Mutating a minibinder against an actinomycete thioesterase domain-containing protein

The target was a thioesterase domain-containing protein from Actinomycetes, or possibly one domain of it: MTHDHQTKHTRTSRPDPLATGGWVGAHWPGTLMEATGMEVLEHSAARTVISLPIDGNRQSAGILHGGASAALAETAASFAAQIHARETHPGKQAYAVGTELNASHISAGREGTITATATAVHLGRSSTVHTVDIRDDAGRLISVARVTNRILVRSAHE

The starting binder was a helical protein of 72 residues: SEEEEQKRALEELAEEMEALSRSGKATKENVDALLERFKDRLEPELYEKIVRNKGGLFADPSKEFLMSLYRQ

Co-folded model of the target and the binder:
């Protein structure tokens, strides 16, 4: 016979990112990543590669929405930053928060899939900087971005 | 029991996911192959939840995350 567990029922309150299990990428359903069709192809602090289909992410003139490219760049850099945060602050509740994104849209995305490659420029104790190149299936540069994340560590004391 | 076997399979899957992450080999090819090896050891509904959360496994390859999917 299983023992009855005390389940804590909390009323609606301001979410604490650390209380919800840290990095939000652990749950995929209902996220922007799911809605836009992102697929992680490679993941590390130094290099993260994520793809996104152009179909379903078009702007009103029928080419890839620049905002979809920006969301892809943010996601790739944030995933890389999160691994770095965990590695740099072992045994603590560390998480990455995006603080700056700059993107330049170079060429129109027309068909197929775009792939973002986030590459670390700086992997610090409290911040990261990644460059992100976004290319289509032919290798054509669609967008380039730079993303900064701040690493936050929850203090258990005080 | 069947529940114990599911939990054992999830623990083994988590260990292998963490190993891929630590070795820098967490690629789509390796993760897809790993998940395929566990398909027949998991209930179909649980396997589908894991696959739907594959993107999240890259960000959090932990046993805690995988067990959270089991309890949903």
């Amino acid at each position: 016979m299983t023992h009855d567990h005390q389940t804590k029922h909390t009323r609606t309150s301001r979410p604490d990112p650390l209380a919800t299990g840290g990095w939000v990428g652990a749950h995929w359903p209902g996220t922007l990543m799911e809605a836009t069709g992102m697929e992680v192809l490679e993941h590390s602090a130094a290099r993260t590669v994520i793809s996104l289909p152009i179909d379903g992410n078009r702007q009103s003139a029928g080419i890839l929405h620049g905002g979809a490219s920006a969301a892809l760049a943010e996601t790739a850099a944030s995933f890389a930053a999160q691994i770095h945060a965990r590695e740099t602050h072992p045994g603590k509740q560390a998480y990455a928060v995006g603080t700056e994104l700059n993107a330049s849209h170079i060429s129109a995305g027309r068909e197929g899939t775009i792939t973002a490659t986030a590459t670390a420029v700086h992997l610090g104790r409290s911040s990261t900087v990644h460059t992100v190149d976004i290319r289509d299936d032919a290798g054509r540069l669609i967008s380039v971005a730079r993303v900064t994340n701040r690493i936050l560590v929850r203090s258990a004391h005080e | 029991s069947e529940e114990e076997e599911q939990k054992r399979a999830l623990e083994e899957l988590a260990e292998e996911m963490e190993a891929l992450s630590r070795s820098g080999k967490a690629t789509k090819e390796n993760v897809d192959a790993l998940l395929e090896r566990f398909k027949d050891r998991l209930e179909p509904e649980l396997y589908e939840k894991i696959v739907r959360n594959k993107g999240g496994l890259f960000a959090d390859p932990s046993k805690e995350f995988l067990m959270s999917l089991y309890r949903q």

The site on the target comprised a long loop, a strand from Glu39 to His43, and a helical surface bearing Phe79 and Arg86. Binder Ala26, Lys28 and Phe58 lay along the strand, while Arg52, Asn53 and Phe65 met the loop. All structures and binding effects described here were computed, not measured. Each variant was compared with the template, the best design up to that point.

The first variant had valine in place of Asp60, a binder loop residue that formed a salt bridge with target Arg86. It ranked lower. No reliable binding pose emerged, but aspartate may have suited this loop better than a branched, nonpolar side chain.

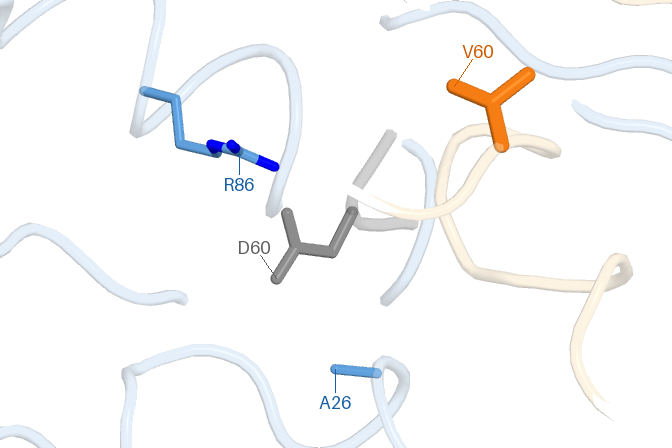
Valine (orange) in place of Asp60 (gray), overlaid on the template's pose, with target Ala26 and Arg86 (blue). In every panel, a dashed line is a polar contact in that particular model; some don't hold up in repeat predictions, and the text doesn't count them.

Next came leucine in place of Ala59, which rested against target Phe79 from the binder's third helix. Predicted affinity was much higher, and this variant became the template. Leucine reached target Gln82 as well as Phe79, and its backbone hydrogen-bonded to target Arg86. The larger side chain probably buried more nonpolar surface. The gain came even though binder Asp60 lost its salt bridge.

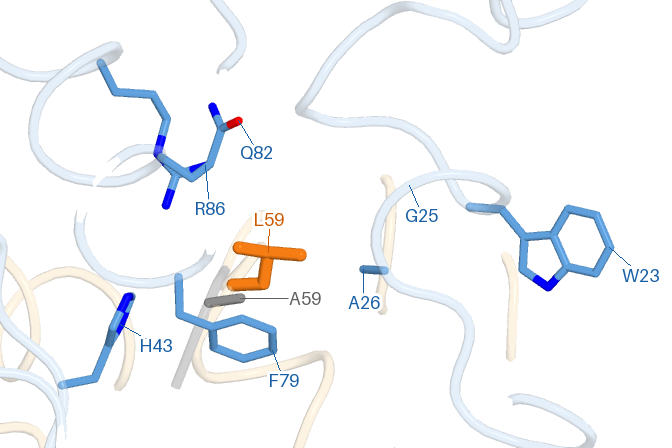
Leucine in place of Ala59, with target Phe79, Gln82 and Arg86.

Phenylalanine was then put in place of Leu10, a first-helix residue with no lasting target contact. The mutation was predicted to be harmful. The ring made no steady contact either, so the interface did not explain the loss.

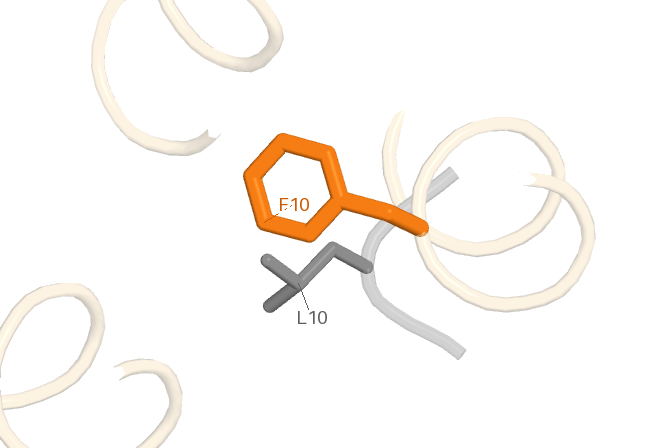
Phenylalanine in place of Leu10, with no target residue nearby.

Aspartate in place of Glu64 shortened a fourth-helix side chain that did not engage the target. The ranking hardly moved, and glutamate stayed. Aspartate offered the same charge and likewise found no partner.

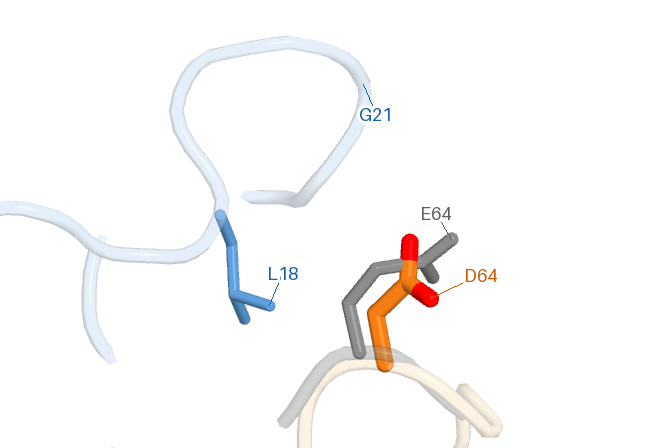
Aspartate in place of Glu64, with target Leu18 and Gly21.

One variant combined alanine in place of Arg8, isoleucine in place of Leu13, histidine in place of Ser21 and arginine in place of Lys39. Of the old residues, only Ser21 reached the target, grazing its Ile83. The variant was predicted to bind better, and all four mutations entered the template. In a shifted pose, binder His21 hydrogen-bonded to target His43 and lay against target Ile83, while binder Glu18 paired with target Arg86. Histidine's longer reach plausibly helped, although its effect was not isolated.

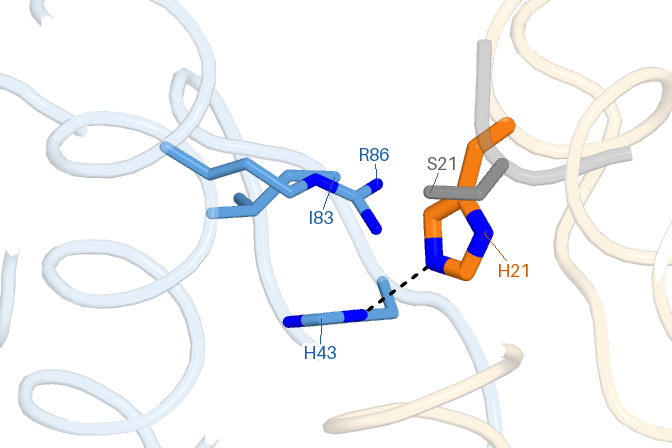
Histidine in place of Ser21, with target His43, Ile83 and Arg86.

Another had isoleucine in place of both Arg52 and Gly55, aspartate in place of Leu59 and lysine in place of Asp60. Arg52 had met target Pro29 and Glu34, and Gly55 had brushed target Trp28, Val40 and Phe79. Leu59 had touched target Trp23, Phe79 and Gln82, with Asp60 also against that tryptophan. Predicted affinity was far lower. The pose was too uncertain to interpret, though a charge among the aromatic rings around binder position 59 would probably be costly.

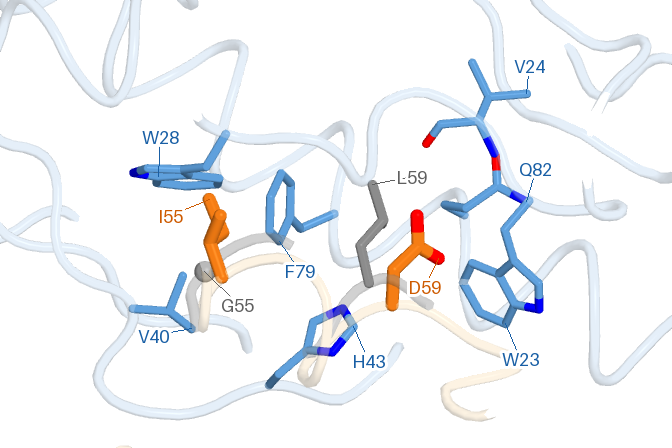
Aspartate in place of Leu59 and isoleucine in place of Gly55, overlaid on the template's pose, with target Trp23, Trp28, Val40 and Phe79.

Leucine was tried in place of Glu43, a binder loop residue outside the interface. It was predicted to be harmless, with no gain, and was not kept. Leucine also stayed clear of the target.

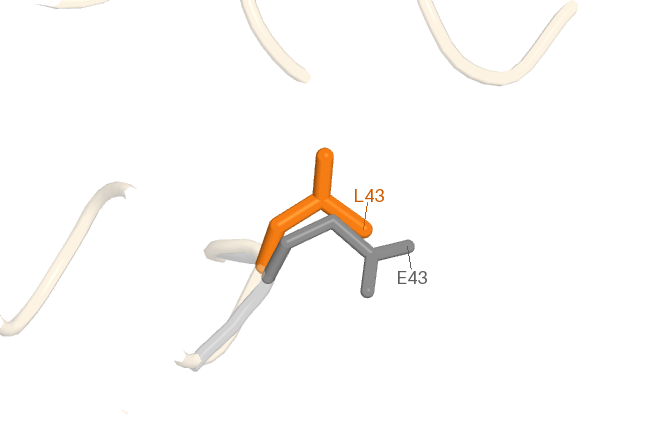
Leucine in place of Glu43, with the template overlaid on the variant's pose and no target residue nearby.

Aspartate in place of Glu64, which still lacked a steady partner, was revisited on the current template. Predicted affinity was again essentially unchanged. Aspartate skimmed target Thr20, Gly21 and Gly22, apparently too lightly to matter.

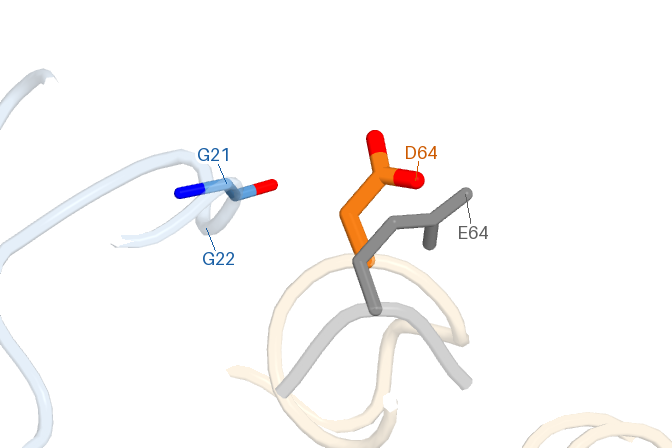
Aspartate in place of Glu64, with target Gly21 and Gly22.

Tyrosine in place of Phe58 was paired with methionine in place of Leu59. Phe58 had lain against target Val40 and His43, and Leu59 against target Trp23, Phe79 and Gln82. This variant was predicted to bind worse. Tyrosine preserved the old contacts, including a backbone hydrogen bond to target His43, whereas methionine lost target Trp23. Looser packing by the flexible methionine was one possible cause, and tyrosine's added hydroxyl another.

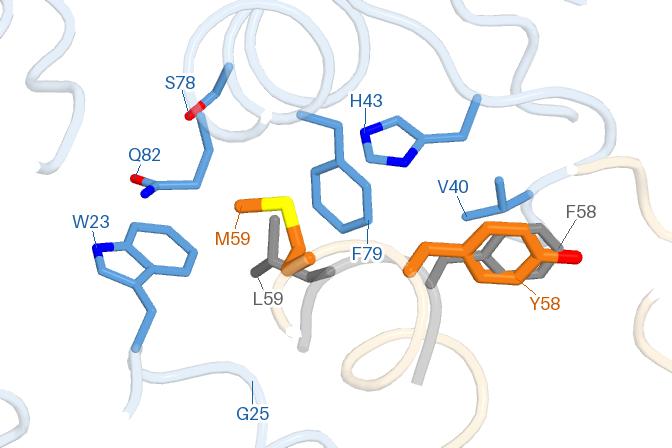
Methionine in place of Leu59 and tyrosine in place of Phe58, with target Trp23, Val40, His43 and Phe79.

Arginine in place of Glu18 came with glutamine in place of Leu69. Glu18 had formed a salt bridge with target Arg86, while Leu69 had no regular contact. The variant ranked higher, and both mutations were carried forward. Binder Arg18 lay along target Asp16, Leu18 and Ala19, and both it and binder Arg22 formed salt bridges with that aspartate. Binder His21 exchanged its hydrogen bond for packing against target Leu18 and His43. Arginine's long chain and positive tip seemed to suit this partly nonpolar, partly acidic stretch, though glutamine may have contributed.

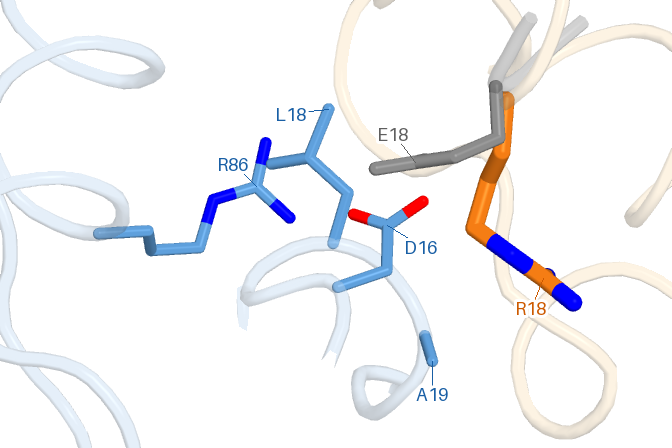
Arginine in place of Glu18, with target Asp16, Leu18, Ala19 and Arg86.

The next variant carried tyrosine in place of His21, valine in place of Asn53, phenylalanine in place of Gly56 and leucine in place of Asp60. His21 had touched target Leu18 and His43, and Gly56 had grazed target Ala26 and Trp28. Asn53 and Asp60 had hydrogen-bonded to the target backbone at Trp28 and Gly22, respectively. The combination was predicted to be severely damaging. No dependable pose was found, but valine and leucine side chains cannot form those bonds, and the larger rings may have crowded the interface.

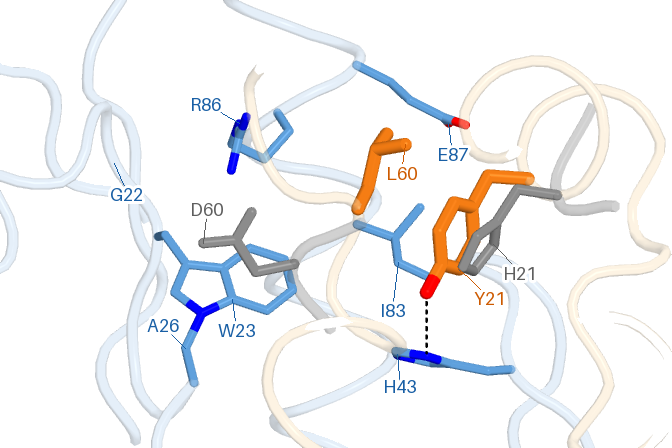
Leucine in place of Asp60 and tyrosine in place of His21, with target Gly22, Trp23, His43 and Ile83.

Lysine in place of Arg52 and alanine in place of Leu59 were combined with methionine in place of both Phe58 and Asp60. Arg52 had paired with target Glu34, Phe58 had covered the target strand, and Asp60 had held the target loop. Leu59 by now contacted target Val24, Ala26, Phe79 and Gln82. The variant ranked far lower and could not be placed reliably on the target. Undoing the earlier gain at position 59 probably accounted for part of the loss.

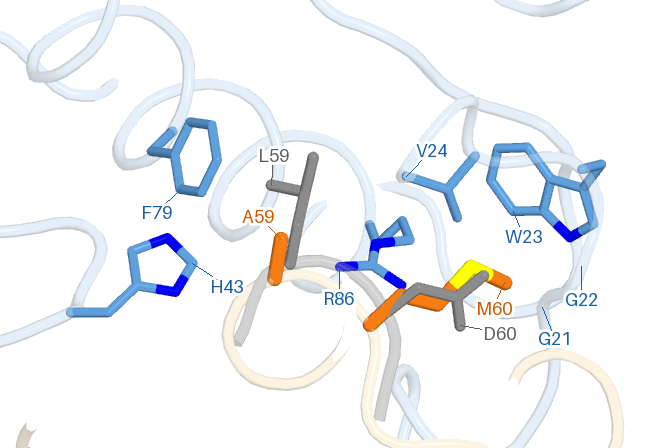
Alanine in place of Leu59 and methionine in place of Asp60, overlaid on the template's pose, with target Gly22, Val24 and Phe79.

Leucine in place of Ile13 and glutamate in place of Arg18 restored two starting residues. Ile13 had no steady contact, whereas Arg18 had engaged target Asp16, Leu18 and Ala19. Predicted affinity fell sharply. Glutamate found no partner, binder Arg22 lost its salt bridge, and binder His21 returned from packing to hydrogen bonding. Repulsion from target Asp16 was a plausible cause, although position 13 could not be excluded.

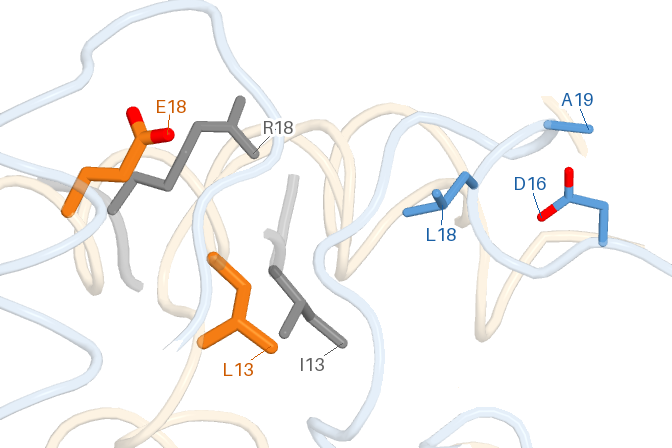
Glutamate in place of Arg18 and leucine in place of Ile13, with target Asp16, Leu18 and Ala19.

Glutamate in place of Arg18 was also tried with lysine in place of Arg52 and alanine in place of both Gly55 and Leu59. The arginines had paired with target Asp16 and Glu34, and the other two had bordered target Phe79. This variant was predicted to bind much worse. The pose moved, with Glu18 pairing with target Arg86 and Ala55 meeting target Trp28. Lys52 made no lasting contact, and Ala59 reached only target Ala26 and Phe79. The new contacts apparently could not repay the lost salt bridges and packing.

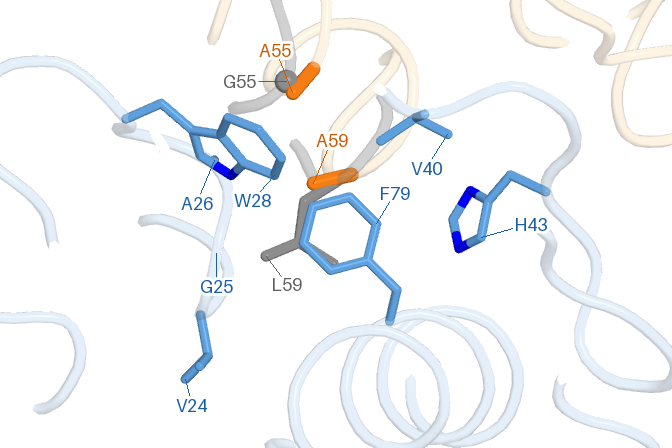
Alanine in place of both Leu59 and Gly55, with target Val24, Ala26, Trp28 and Phe79.

Phenylalanine in place of Arg18 accompanied arginine in place of Phe65. Both old residues had touched the target loop, around its Asp16 and Ala26, respectively. The pair was predicted to be very harmful. With no trustworthy pose, the cause was uncertain, but the mutations removed a charge beside an acidic residue and added one at a nonpolar contact.

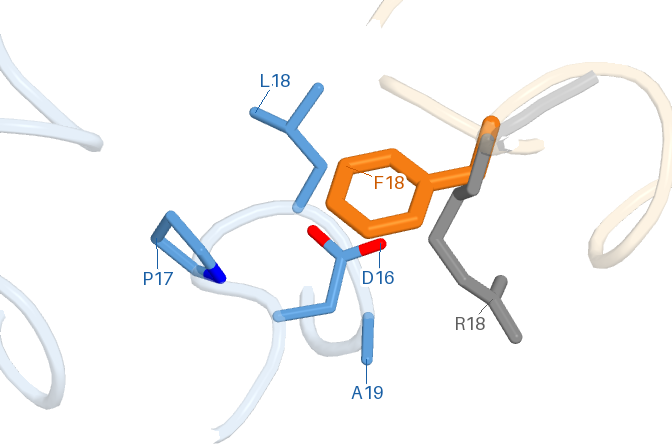
Phenylalanine in place of Arg18, overlaid on the template's pose, with target Asp16, Pro17, Leu18 and Ala19.

Leucine was put in place of Lys63, which only brushed target Ala19. The mutation was predicted to be tolerated, without advantage, and was not adopted. Leucine made no steady contact. Binder Arg18 lost its salt bridge, and binder Ser62 and Glu64 lost interactions with target Gly21, which suggested that none of these was indispensable.

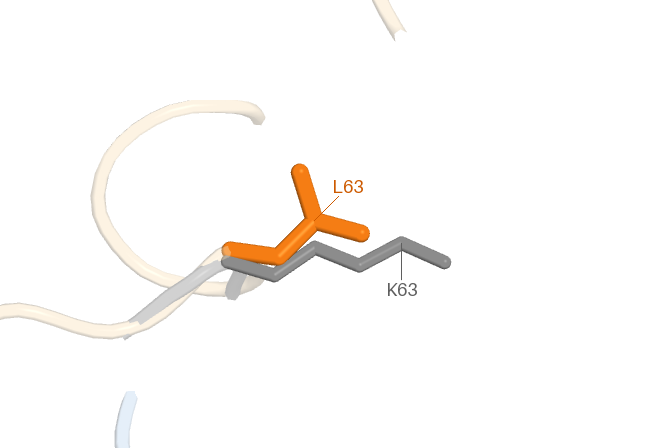
Leucine in place of Lys63, with no target residue nearby.

The best design overall ranked far higher than the start and carried Ala8, Ile13, Arg18, His21, Arg39, Leu59 and Gln69: SEEEEQKAALEEIAEEMRALHRSGKATKENVDALLERFRDRLEPELYEKIVRNKGGLFLDPSKEFLMSQYRQ

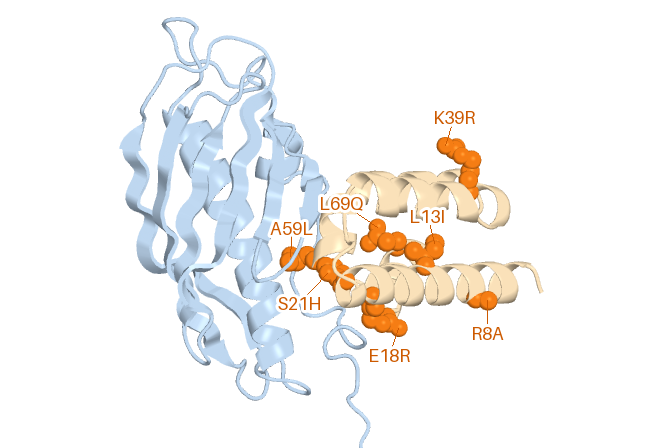
The final complex, with the target pale blue, the binder pale orange and the side chains changed from the start as orange spheres.

Against this target, the predictions most clearly favored leucine at binder position 59, packed among target Val24, Ala26, Phe79 and Gln82. On evidence from combined mutations, they also favored arginine at position 18 beside target Asp16, and histidine at 21 between target Leu18 and His43. Binder Ala26, Lys28 and Phe58 held the target strand through backbone hydrogen bonds, and Arg52 paired with target Glu34. The target loop was met by small polar side chains at binder positions 53 and 60 and an aromatic ring at 65.

The predictions disfavored alanine at binder position 59, valine at 60 and phenylalanine at 10. Less certainly, because other mutations came with them, they argued against charge at 59 or 65, loss of arginine at 18 or 52, and larger residues in place of Gly55 or Gly56. The mutations tried at binder positions 43, 63 and 64 made little predicted difference.